The target was a DUF4352 domain-containing protein from Aliidongia, represented by the sequence: MAPLALILAAGSTIAGCSWFKGDYADAKCPVVAIPDDLAHVSHFQGQGTDFANLAVSARLSDLKGGCTFDKDGVTVDMTVSLVAQAGPAMTDRNADFAYFVAILDPNGAILAKKVFPAPIDFPTGQQRRGSVESITQRIPLADFHKAGNYRVEVGFQLSQEELNYNRGGH

The starting binder was an antibody Fv with the sequence: VH: EVQLQQSGPELVRPGASMKISCKASGYTFTDYDTNWVKQSHGKNLEWIGLITDYTAKASYNQKFKGKATLTVDKSSSTAYMELLSLTSEDSAVYYCARSNYERPDSSVMDYWGQGTTLTVSS VL: QAVVTQESALTTSPGETVTLTCRSSTGAITTGHFLNWVQEKPDHLFTGLIGGTSNRVPGVPARFSGSLIGDKAALTITGAQTEDEAIYFCALLLDALWVFGGGTKLTVL

Folding the sequences together gives this model.
Amino acid sequence: MAPLALILAAGSTIAGCSWFKGDYADAKCPVVAIPDDLAHVSHFQGQGTDFANLAVSARLSDLKGGCTFDKDGVTVDMTVSLVAQAGPAMTDRNADFAYFVAILDPNGAILAKKVFPAPIDFPTGQQRRGSVESITQRIPLADFHKAGNYRVEVGFQLSQEELNYNRGGH
Amino acid sequence: EVQLQQSGPELVRPGASMKISCKASGYTFTDYDTNWVKQSHGKNLEWIGLITDYTAKASYNQKFKGKATLTVDKSSSTAYMELLSLTSEDSAVYYCARSNYERPDSSVMDYWGQGTTLTVSS
Amino acid sequence: QAVVTQESALTTSPGETVTLTCRSSTGAITTGHFLNWVQEKPDHLFTGLIGGTSNRVPGVPARFSGSLIGDKAALTITGAQTEDEAIYFCALLLDALWVFGGGTKLTVL
């Protein structure tokens, strides 16, 4: 799937608004994406970032969704897969992650942002855990032609250390 | 402690430009946005725009495009707003405010600067 | 342009519960909206109270709560105190702008 996923009002062929094609016929959904350097996170135990110190890692992928319009704006419905992998240094089998949803304007400024907790537990003997996160985002707009100029980003909420690690080629 | 310290009050002539500073301390500046807000006649608030402190990308209320320019200096954790071609209608108190994103459902302007009074004399 | 509407003034007494409301010209306010409640005390002292529908900023007294009531956002002060006398603004992200309401002057007598 392309990292800049095109979100359409997919699968809603029976929805009344699509029959008319009039009021929203040329509307485009906001672009939804997971920025590459915010698509994964690594937590380390002890000193250093060698593989032996890796306690847990996680990745966001498979961003899917669509949008619907009404007279007052657009609603974006999304799912994203969060998959966590236990590392060799794991001692606490309850891992706490957080991800965000941000609304960006056409210039790339963050207009608003939400952060969601995503706790993952690893039962004894389990090394990989996943969840599917569901997100509904309302974007009020008077002019629906502008909806496609907006970008919705989903990513892990990272500390500066976690972000630096990702940007260091990991 | 989180603090936003603005530059002091200004008295300027019509047609001049001026620049307000907003120095952040007590938080990681680049993790937040800085908003700018105008308060007219001691009551009405208008959002001028915001700047994402990390990327220096700004979003403006259309009413203030061409009037205001937002910038940041990441090395000094300072946001700036420049106001151009001043008229008496620009006389107001101007605030910076950070957007806090740390909790669910909480994109909130939690901490504000003390305000900068601008008087444009005729 | 979208408009945010608040009561211009309300009066309460210490210990009473008072509710301030915030309405959008663009329709019902939902949990999917971005919304702030902000307090202005004398000498231009602004602080954020609530982000989103109900998320209280750390350090804000528990007597402040946010909710949705019908199509409106609401700020409720349960057991108002004399220091709660202030102007209260709501702001909504509408049409890619943060739009402030006119503010509610709360008097505590």
């Amino acid at each position: 799937m392309a990292p800049l996923a095109l979100i359409l009002a997919a699968g809603s062929t029976i929805a009344g608004c699509s029959w008319f094609k009039g009021d929203y016929a040329d509307a485009k959904c906001p672009v939804v994406a997971i920025p590459d350097d915010l698509a994964h996170v690594s937590h380390f135990q002890g000193q250093g970032t060698d593989f032996a110190n890796l306690a847990v890692s996680a990745r966001l992928s498979d961003l899917k969704g669509g949008c619907t319009f009404d007279k007052d704006g657009v609603t974006v419905d999304m799912t994203v897969s969060l998959v966590a992998q236990a590392g060799p240094a794991m001692t606490d089998r309850n891992a706490d992650f957080a991800y965000f949803v941000a609304i960006l304007d056409p210039n790339g400024a963050i207009l608003a942002k939400k952060v969601f907790p995503a706790p993952i537990d690893f039962p004894t003997g389990q090394q990989r855990r996943g969840s599917v996160e569901s997100i509904t985002q309302r974007i009020p707009l008077a002019d629906f032609h502008k909806a496609g100029n907006y970008r919705v980003e989903v990513g892990f909420q990272l500390s500066q250390e976690e972000l630096n690690y990702n940007r260091g080629g990991h | 402690e989180v603090q936003l310290q603005q530059s002091g009050p200004e008295l300027v002539r019509p047609g001049a430009s001026m620049k307000i500073s907003c120095k952040a301390s007590g938080y990681t500046f680049t993790d937040y946005d800085t908003n700018w807000v105008k308060q007219s006649h001691g009551k009405n608030l208008e959002w001028i725009g915001l700047i994402t402190d990390y990327t220096a990308k700004a979003s403006y209320n259309q009413k203030f495009k061409g009037k205001a320019t937002l910038t940041v200096d990441k090395s000094s954790s300072t946001a700036y707003m420049e106001l151009l071609s001043l008229t008496s209608e620009d006389s107001a108190v101007y605030y910076c405010a950070r957007s806090n994103y740390e909790r669910p459902d909480s994109s909130v302007m939690d901490y504000w600067g003390q305000g900068t009074t601008l008087t444009v004399s005729s | 342009q979208a408009v945010v509407t608040q009561e211009s003034a309300l009066t309460t007494s210490p210990g009473e519960t008072v509710t301030l409301t915030c309405r959008s010209s663009t329709g019902a306010i939902t949990t999917g909206h971005f919304l702030n409640w902000v307090q202005e005390k004398p000498d231009h002292l602004f602080t954020g109270l609530i982000g989103g529908t109900s998320n209280r900023v750390p350090g804000v007294p528990a007597r402040f709560s946010g909710s949705l009531i019908g199509d409106k956002a609401a700020l409720t002060i349960t057991g108002a105190q004399t220091e709660d006398e202030a102007i209260y603004f709501c702001a909504l992200l509408l049409d890619a702008l943060w739009v402030f309401g006119g503010g509610t002057k709360l008097t505590v007598l």

The site centred on a target strand running from Leu111 to Val115 and the loop before it, Asn107 to Ile110. It also took in the strand residues Ile103, Asp105, Thr136 to Arg138 and Pro140, the loop residues Leu141, Ala142 and Tyr150, and the helical Arg167. Throughout, binder residues are marked VH or VL, and residues without a chain label belong to the target. Numbering is sequential along each chain and follows no antibody scheme. All structures and binding effects described here were predicted by a model and should not be taken as experimental findings.

In the first step, substituting VL Asp95 to Leu yielded a much looser predicted binder than the starting design. In CDR-L3, the aspartate had made a main-chain hydrogen bond with Pro140, rested against Leu141 and Ala142, and hydrogen-bonded to the backbone of Ala142. The variant could not be placed reliably on the target. A leucine side chain cannot accept a hydrogen bond, so the loss of the Ala142 bond was a plausible cause.

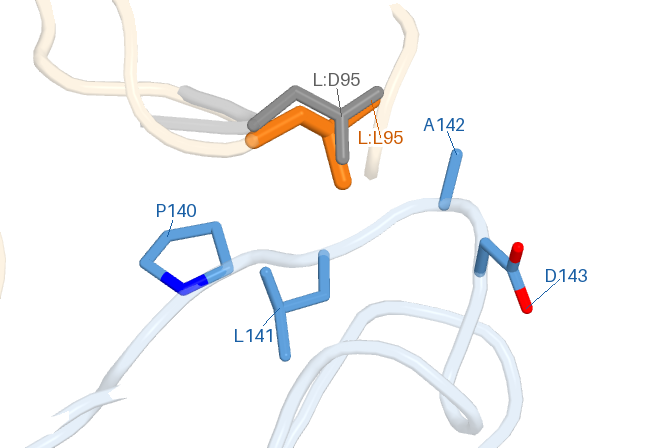
VL Asp95 to Leu, overlaid on the earlier pose, with the old side chain in gray, the new one in orange and target Pro140 to Asp143 in blue. Only one of the repeated predictions is pictured each time, with dashes for its possible hydrogen bonds; the text goes by what most predictions agree on, which may be fewer bonds.

The next substitution was VH Tyr101 to Lys, and the predicted outcome for binding was essentially no change. This CDR-H3 tyrosine had lain against Ile110 and Lys113, whereas lysine kept only the Lys113 contact. The aromatic ring therefore appeared dispensable, but with nothing gained, the starting design was retained.

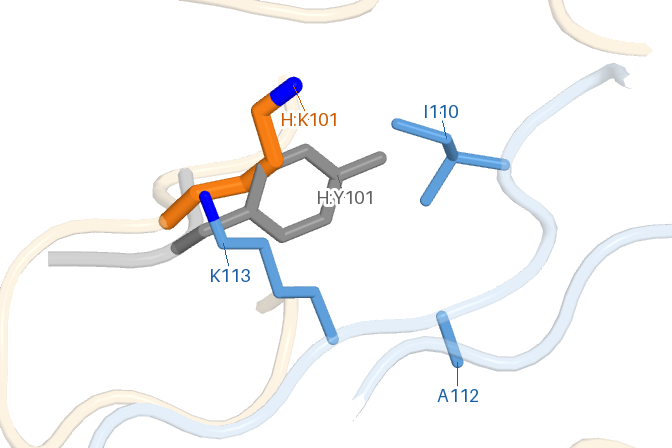
VH Tyr101 to Lys, beside target Ile110, Ala112 and Lys113.

With VH Asp33 to Lys, predicted affinity went down. The CDR-H1 aspartate had only grazed Ile110, while lysine packed against it and hydrogen-bonded to its backbone. However, VH Tyr101 lost its own contact with Ile110, suggesting that the new interaction came at the expense of an existing one.

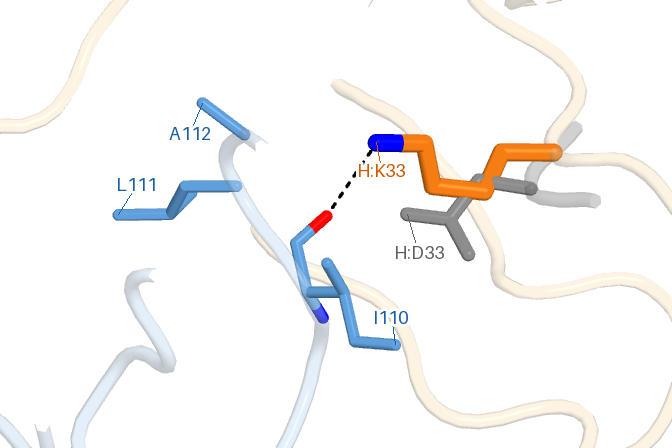
VH Asp33 to Lys, beside target Ile110, Leu111 and Ala112.

In the modelled complex, the VL Phe34 to Ile variant bound far less favorably than the best design so far. From CDR-L1, the phenylalanine had reached Ile103, Ala112, Lys113, Lys114 and Gln137, but isoleucine met only Ala112. The binder shifted, and the backbones of VL Thr31 and VL Gly32 lost their hydrogen bonds to Lys114 and Gln137, respectively. The broad, flat ring probably bridged these strands in a way that a smaller, branched side chain could not.

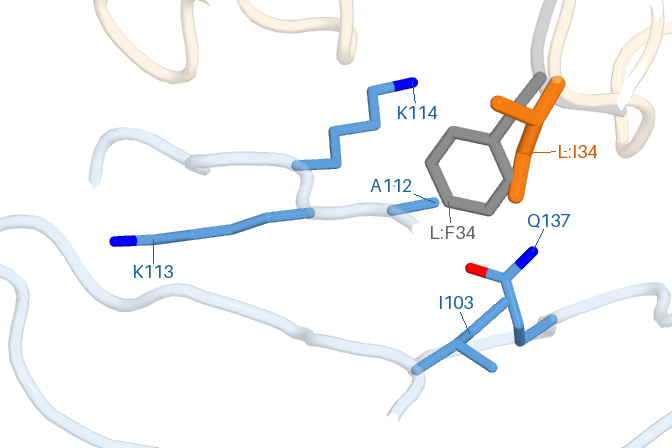
VL Phe34 to Ile, among target Ile103, Ala112, Lys113, Lys114 and Gln137.

Substituting VH Ser107 to Ala in CDR-H3 yielded a looser predicted binder. Serine had made only glancing contact with Ala112 and Lys113, whereas alanine sat against Ala112 and formed a main-chain hydrogen bond with Lys113. These apparent gains did not explain the decline, although removal of the hydroxyl may have carried a cost.

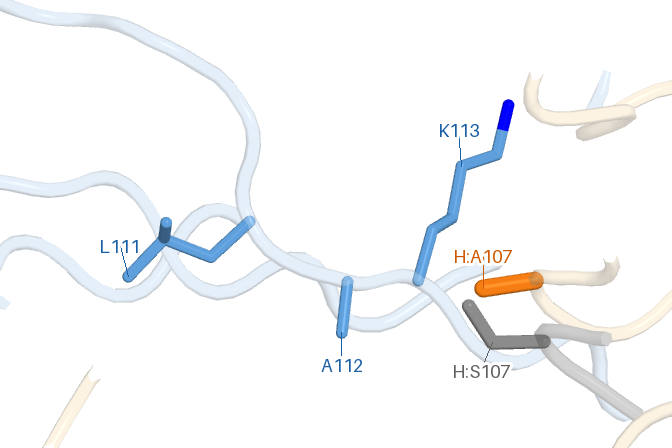
VH Ser107 to Ala, beside target Leu111, Ala112 and Lys113.

The following step changed VH Tyr101 to Met, and the predicted outcome was an improvement on the starting design. Methionine lay against Ile110 and Lys113, just as tyrosine had. Its flexible, nonpolar side chain may have fitted Ile110 and the aliphatic stem of Lys113 better than a rigid ring, while avoiding the charge that lysine had brought to this position. The substitution was carried forward.

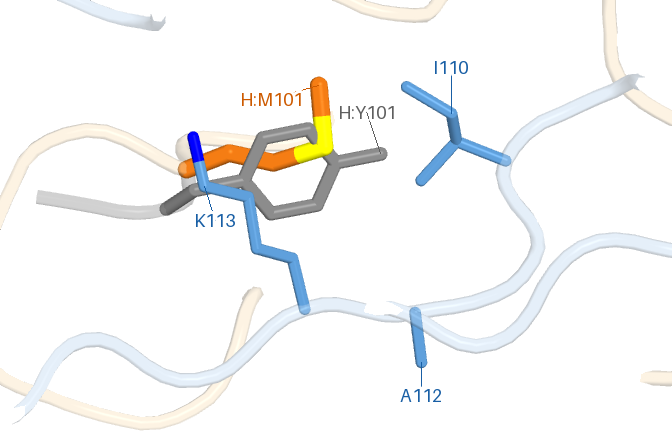
VH Tyr101 to Met, beside target Ile110, Ala112 and Lys113.

With VL Trp98 to Val, computed affinity fell sharply from that of the best design so far. The CDR-L3 tryptophan had donated a hydrogen bond to the backbone of Leu111, but valine made no lasting contact with the target. VH Leu50 also lost contact with Leu111, as did VL Asp95 with Leu141. The indole thus seemed to provide both a donor and the bulk that supported neighbouring contacts.

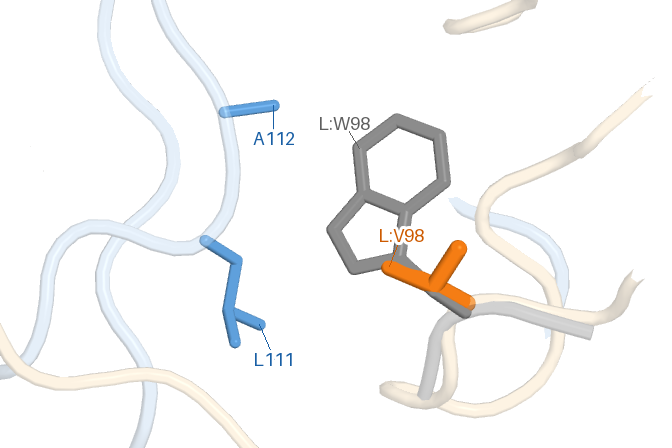
VL Trp98 to Val, beside target Leu111 and Ala112.

The VL Leu94 to Ile variant was modelled as binding more favorably than the best design so far. Both isomers rested on Pro140 from CDR-L3, so the contacts alone did not account for the gain. Branching closer to the backbone may have improved the fit against the proline ring or steadied the loop. VL Ile94 was kept alongside VH Met101.

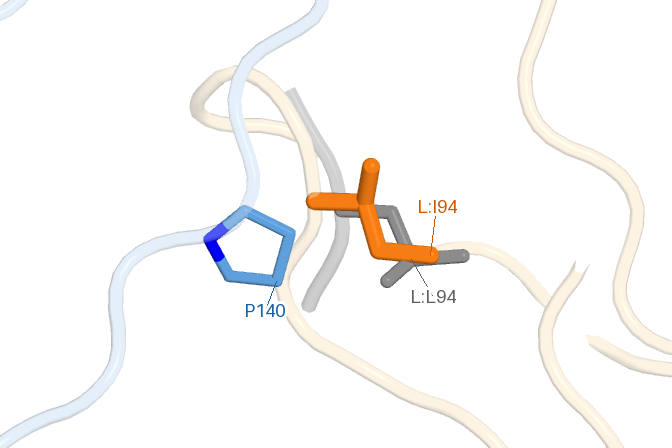
VL Leu94 to Ile, beside target Pro140.

Applied to this design, VL Asp95 to Ser yielded a much looser predicted binder. No dependable binding arrangement emerged to compare with the aspartate's hold on Pro140, Leu141 and Ala142. Since a small polar residue had fared poorly, like the hydrophobic leucine, the position probably depended on the reach or charge of the carboxylate.

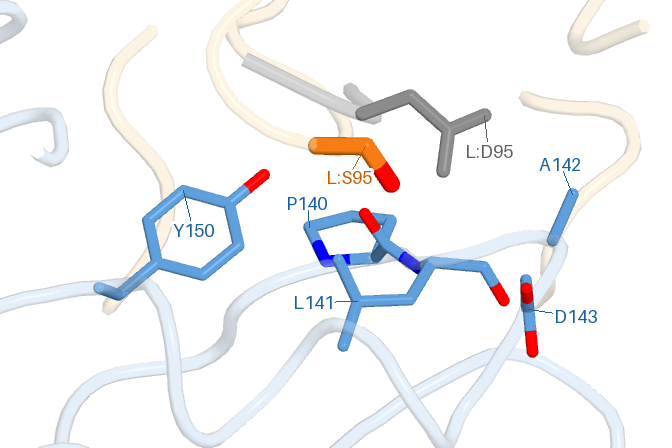
VL Asp95 to Ser, overlaid on the earlier pose, with target Pro140 to Asp143 and Tyr150.

VH Ser59 to Tyr and VL Trp98 to Tyr were then introduced together, and the outcome was a steep decline in predicted binding. The CDR-H2 serine had hydrogen-bonded to target Asp105 and the tryptophan to the Leu111 backbone, but the variant's position was too uncertain to assign contacts. Crowding near Asp105 and loss of the indole bond were both possible causes, and their contributions could not be separated.

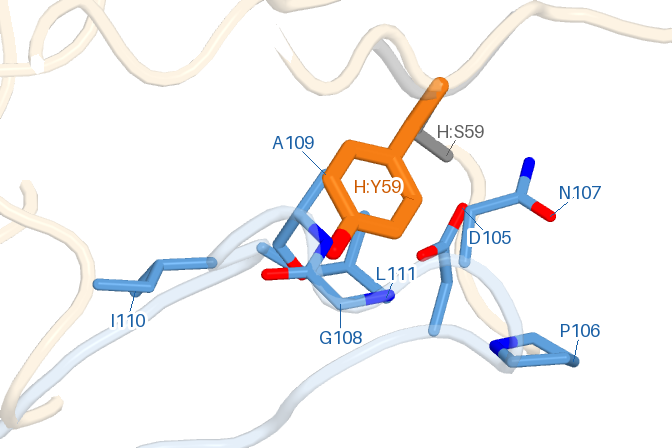
VH Ser59 to Tyr, overlaid on the earlier pose, with target Asp105 to Leu111.

On changing VH Met101 back to Tyr, predicted affinity went down. Either residue again touched Ile110 and Lys113, so the difference presumably lay in the quality of the fit. The preference for methionine thus held in the presence of VL Ile94, and VH Met101 stayed.

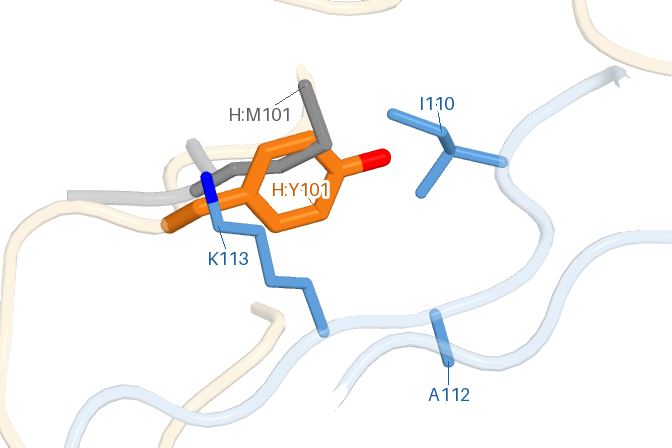
VH Met101 to Tyr, beside target Ile110, Ala112 and Lys113.

In the modelled complex, the VH Asp105 to Tyr variant bound about as favorably as the best design so far. The CDR-H3 aspartate had only brushed Lys114 and Val115, whereas tyrosine packed against Val115 and Pro117 and made a main-chain hydrogen bond with Val115. The added contacts brought no clear benefit, for reasons that were not evident, and the substitution was not kept.

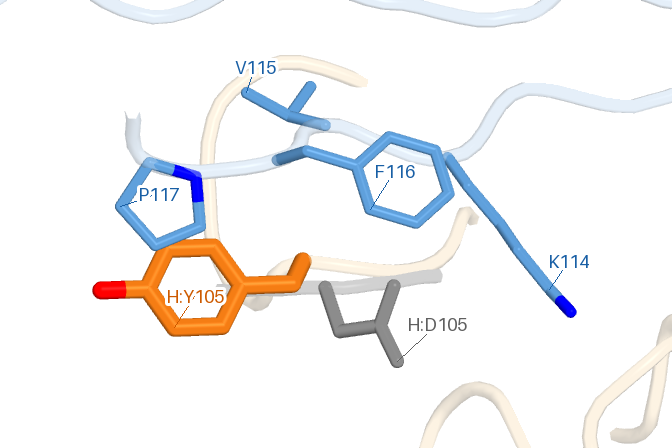
VH Asp105 to Tyr, beside target Lys114 to Pro117.

Combining VH Ser59 to Asn with VH Ser107 to Tyr yielded a much looser predicted binder. In the best design so far, VH Ser59 bonded to target Asp105, and VH Ser107 now lay against Lys113, hydrogen-bonding to its backbone through both main chain and hydroxyl. The variant had no reliable placement. Either larger residue might have disrupted a close polar contact, but neither could be singled out.

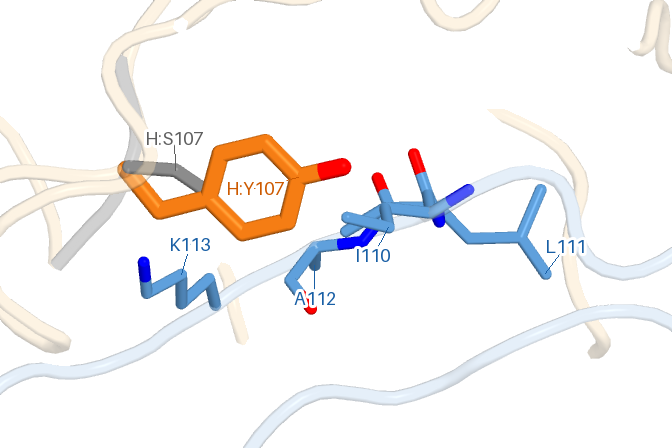
VH Ser107 to Tyr, overlaid on the earlier pose, with target Ile110 to Lys113.

The next step changed only VH Ser107 to Arg, and the predicted outcome was a large decline. Where serine had fitted closely against Lys113, the arginine variant could not be positioned with any certainty. Together with the alanine result, this suggested that the position needed both small size and a hydroxyl able to meet the target backbone.

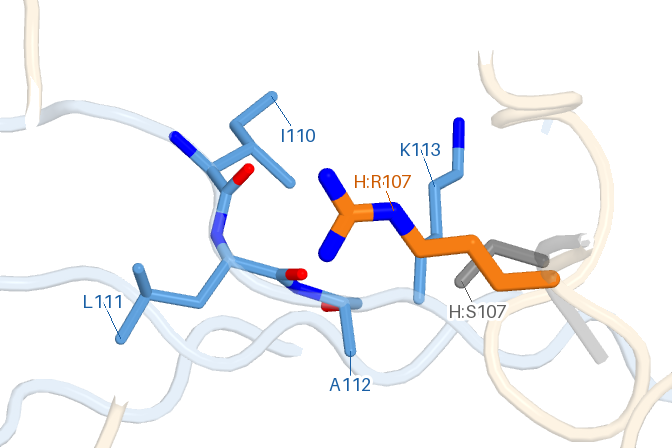
VH Ser107 to Arg, overlaid on the earlier pose, with target Ile110 to Lys113.

With VH Arg103 to Tyr and VL Gly32 to Asn together, predicted affinity went up. In CDR-H3, arginine had scarcely reached Val115, whereas tyrosine formed a main-chain hydrogen bond with it. In CDR-L1, asparagine kept the main-chain bond that glycine by then made with Arg138, and added packing against Thr136 and a bond from its backbone to Gln137. The backbones of VL Thr31 and VL His33 lost their bonds to Lys114. The gains apparently outweighed these losses, though neither substitution could be credited alone, and both were carried forward.

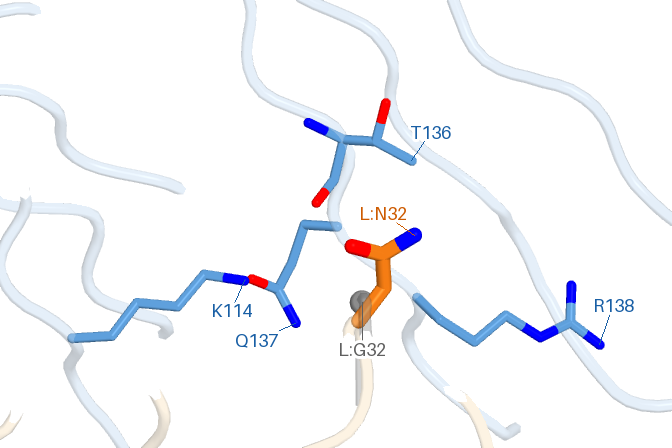
VL Gly32 to Asn, with target Lys114, Thr136, Gln137 and Arg138.

The variant carrying VH Asp31 to Glu and VH Tyr54 to Phe was modelled as binding less favorably than the best design so far. In CDR-H1, aspartate had made no stable contact, and glutamate only skimmed Gln160. In CDR-H2, tyrosine had hydrogen-bonded to Arg167, which phenylalanine hardly touched, and the bond between VH Tyr103 and Val115 also disappeared. The missing hydroxyl was a plausible cause, but it was not tested alone. Neither substitution was kept.

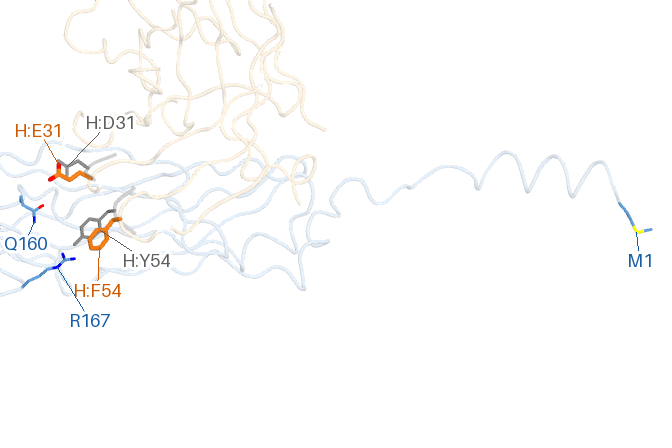
VH Tyr54 to Phe and VH Asp31 to Glu, with target Met1, Gln160 and Arg167.

The best design overall combined VH Tyr101 to Met, VH Arg103 to Tyr, VL Gly32 to Asn and VL Leu94 to Ile. It was predicted to bind far better than the starting design, with a confidently modelled interface, and had the sequence: VH: EVQLQQSGPELVRPGASMKISCKASGYTFTDYDTNWVKQSHGKNLEWIGLITDYTAKASYNQKFKGKATLTVDKSSSTAYMELLSLTSEDSAVYYCARSNMEYPDSSVMDYWGQGTTLTVSS VL: QAVVTQESALTTSPGETVTLTCRSSTGAITTNHFLNWVQEKPDHLFTGLIGGTSNRVPGVPARFSGSLIGDKAALTITGAQTEDEAIYFCALLIDALWVFGGGTKLTVL

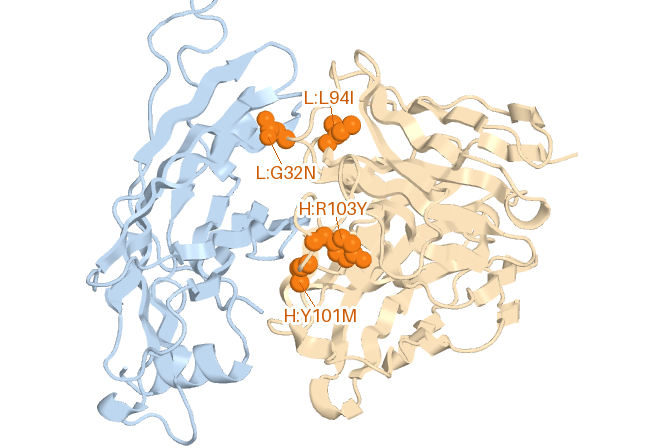
The whole final complex, with the target in pale blue, the binder in pale orange and the side chains that differ from the start as orange spheres.

Taken together, the predictions favored a binder that hydrogen-bonded to the target's backbone along Ile110 to Val115 and Arg138 to Ala142, with closely fitted nonpolar groups alongside. The interface depended most clearly on an aromatic ring at VL 34 spanning the strands, an aspartate at VL 95 meeting Ala142, a tryptophan at VL 98 meeting Leu111, and a serine at VH 107 beside Lys113. Methionine was preferred at VH 101, against Ile110 and Lys113, and isoleucine at VL 94, against Pro140. Tyrosine at VH 103 and asparagine at VL 32 were favored as a pair, and the case for keeping the hydroxyls of VH Tyr54 and VH Ser59, directed at target Arg167 and Asp105, likewise rested on paired substitutions.

The predictions disfavored replacing the aromatic residues at VL 34 and VL 98 with smaller aliphatic ones, removing the carboxylate at VL 95, enlarging VH Ser107 or removing its hydroxyl, and placing lysine at VH 33. Additional contacts were not in themselves a sign of better predicted binding, which in several steps seemed to owe more to how well a side chain fitted the surface it already touched.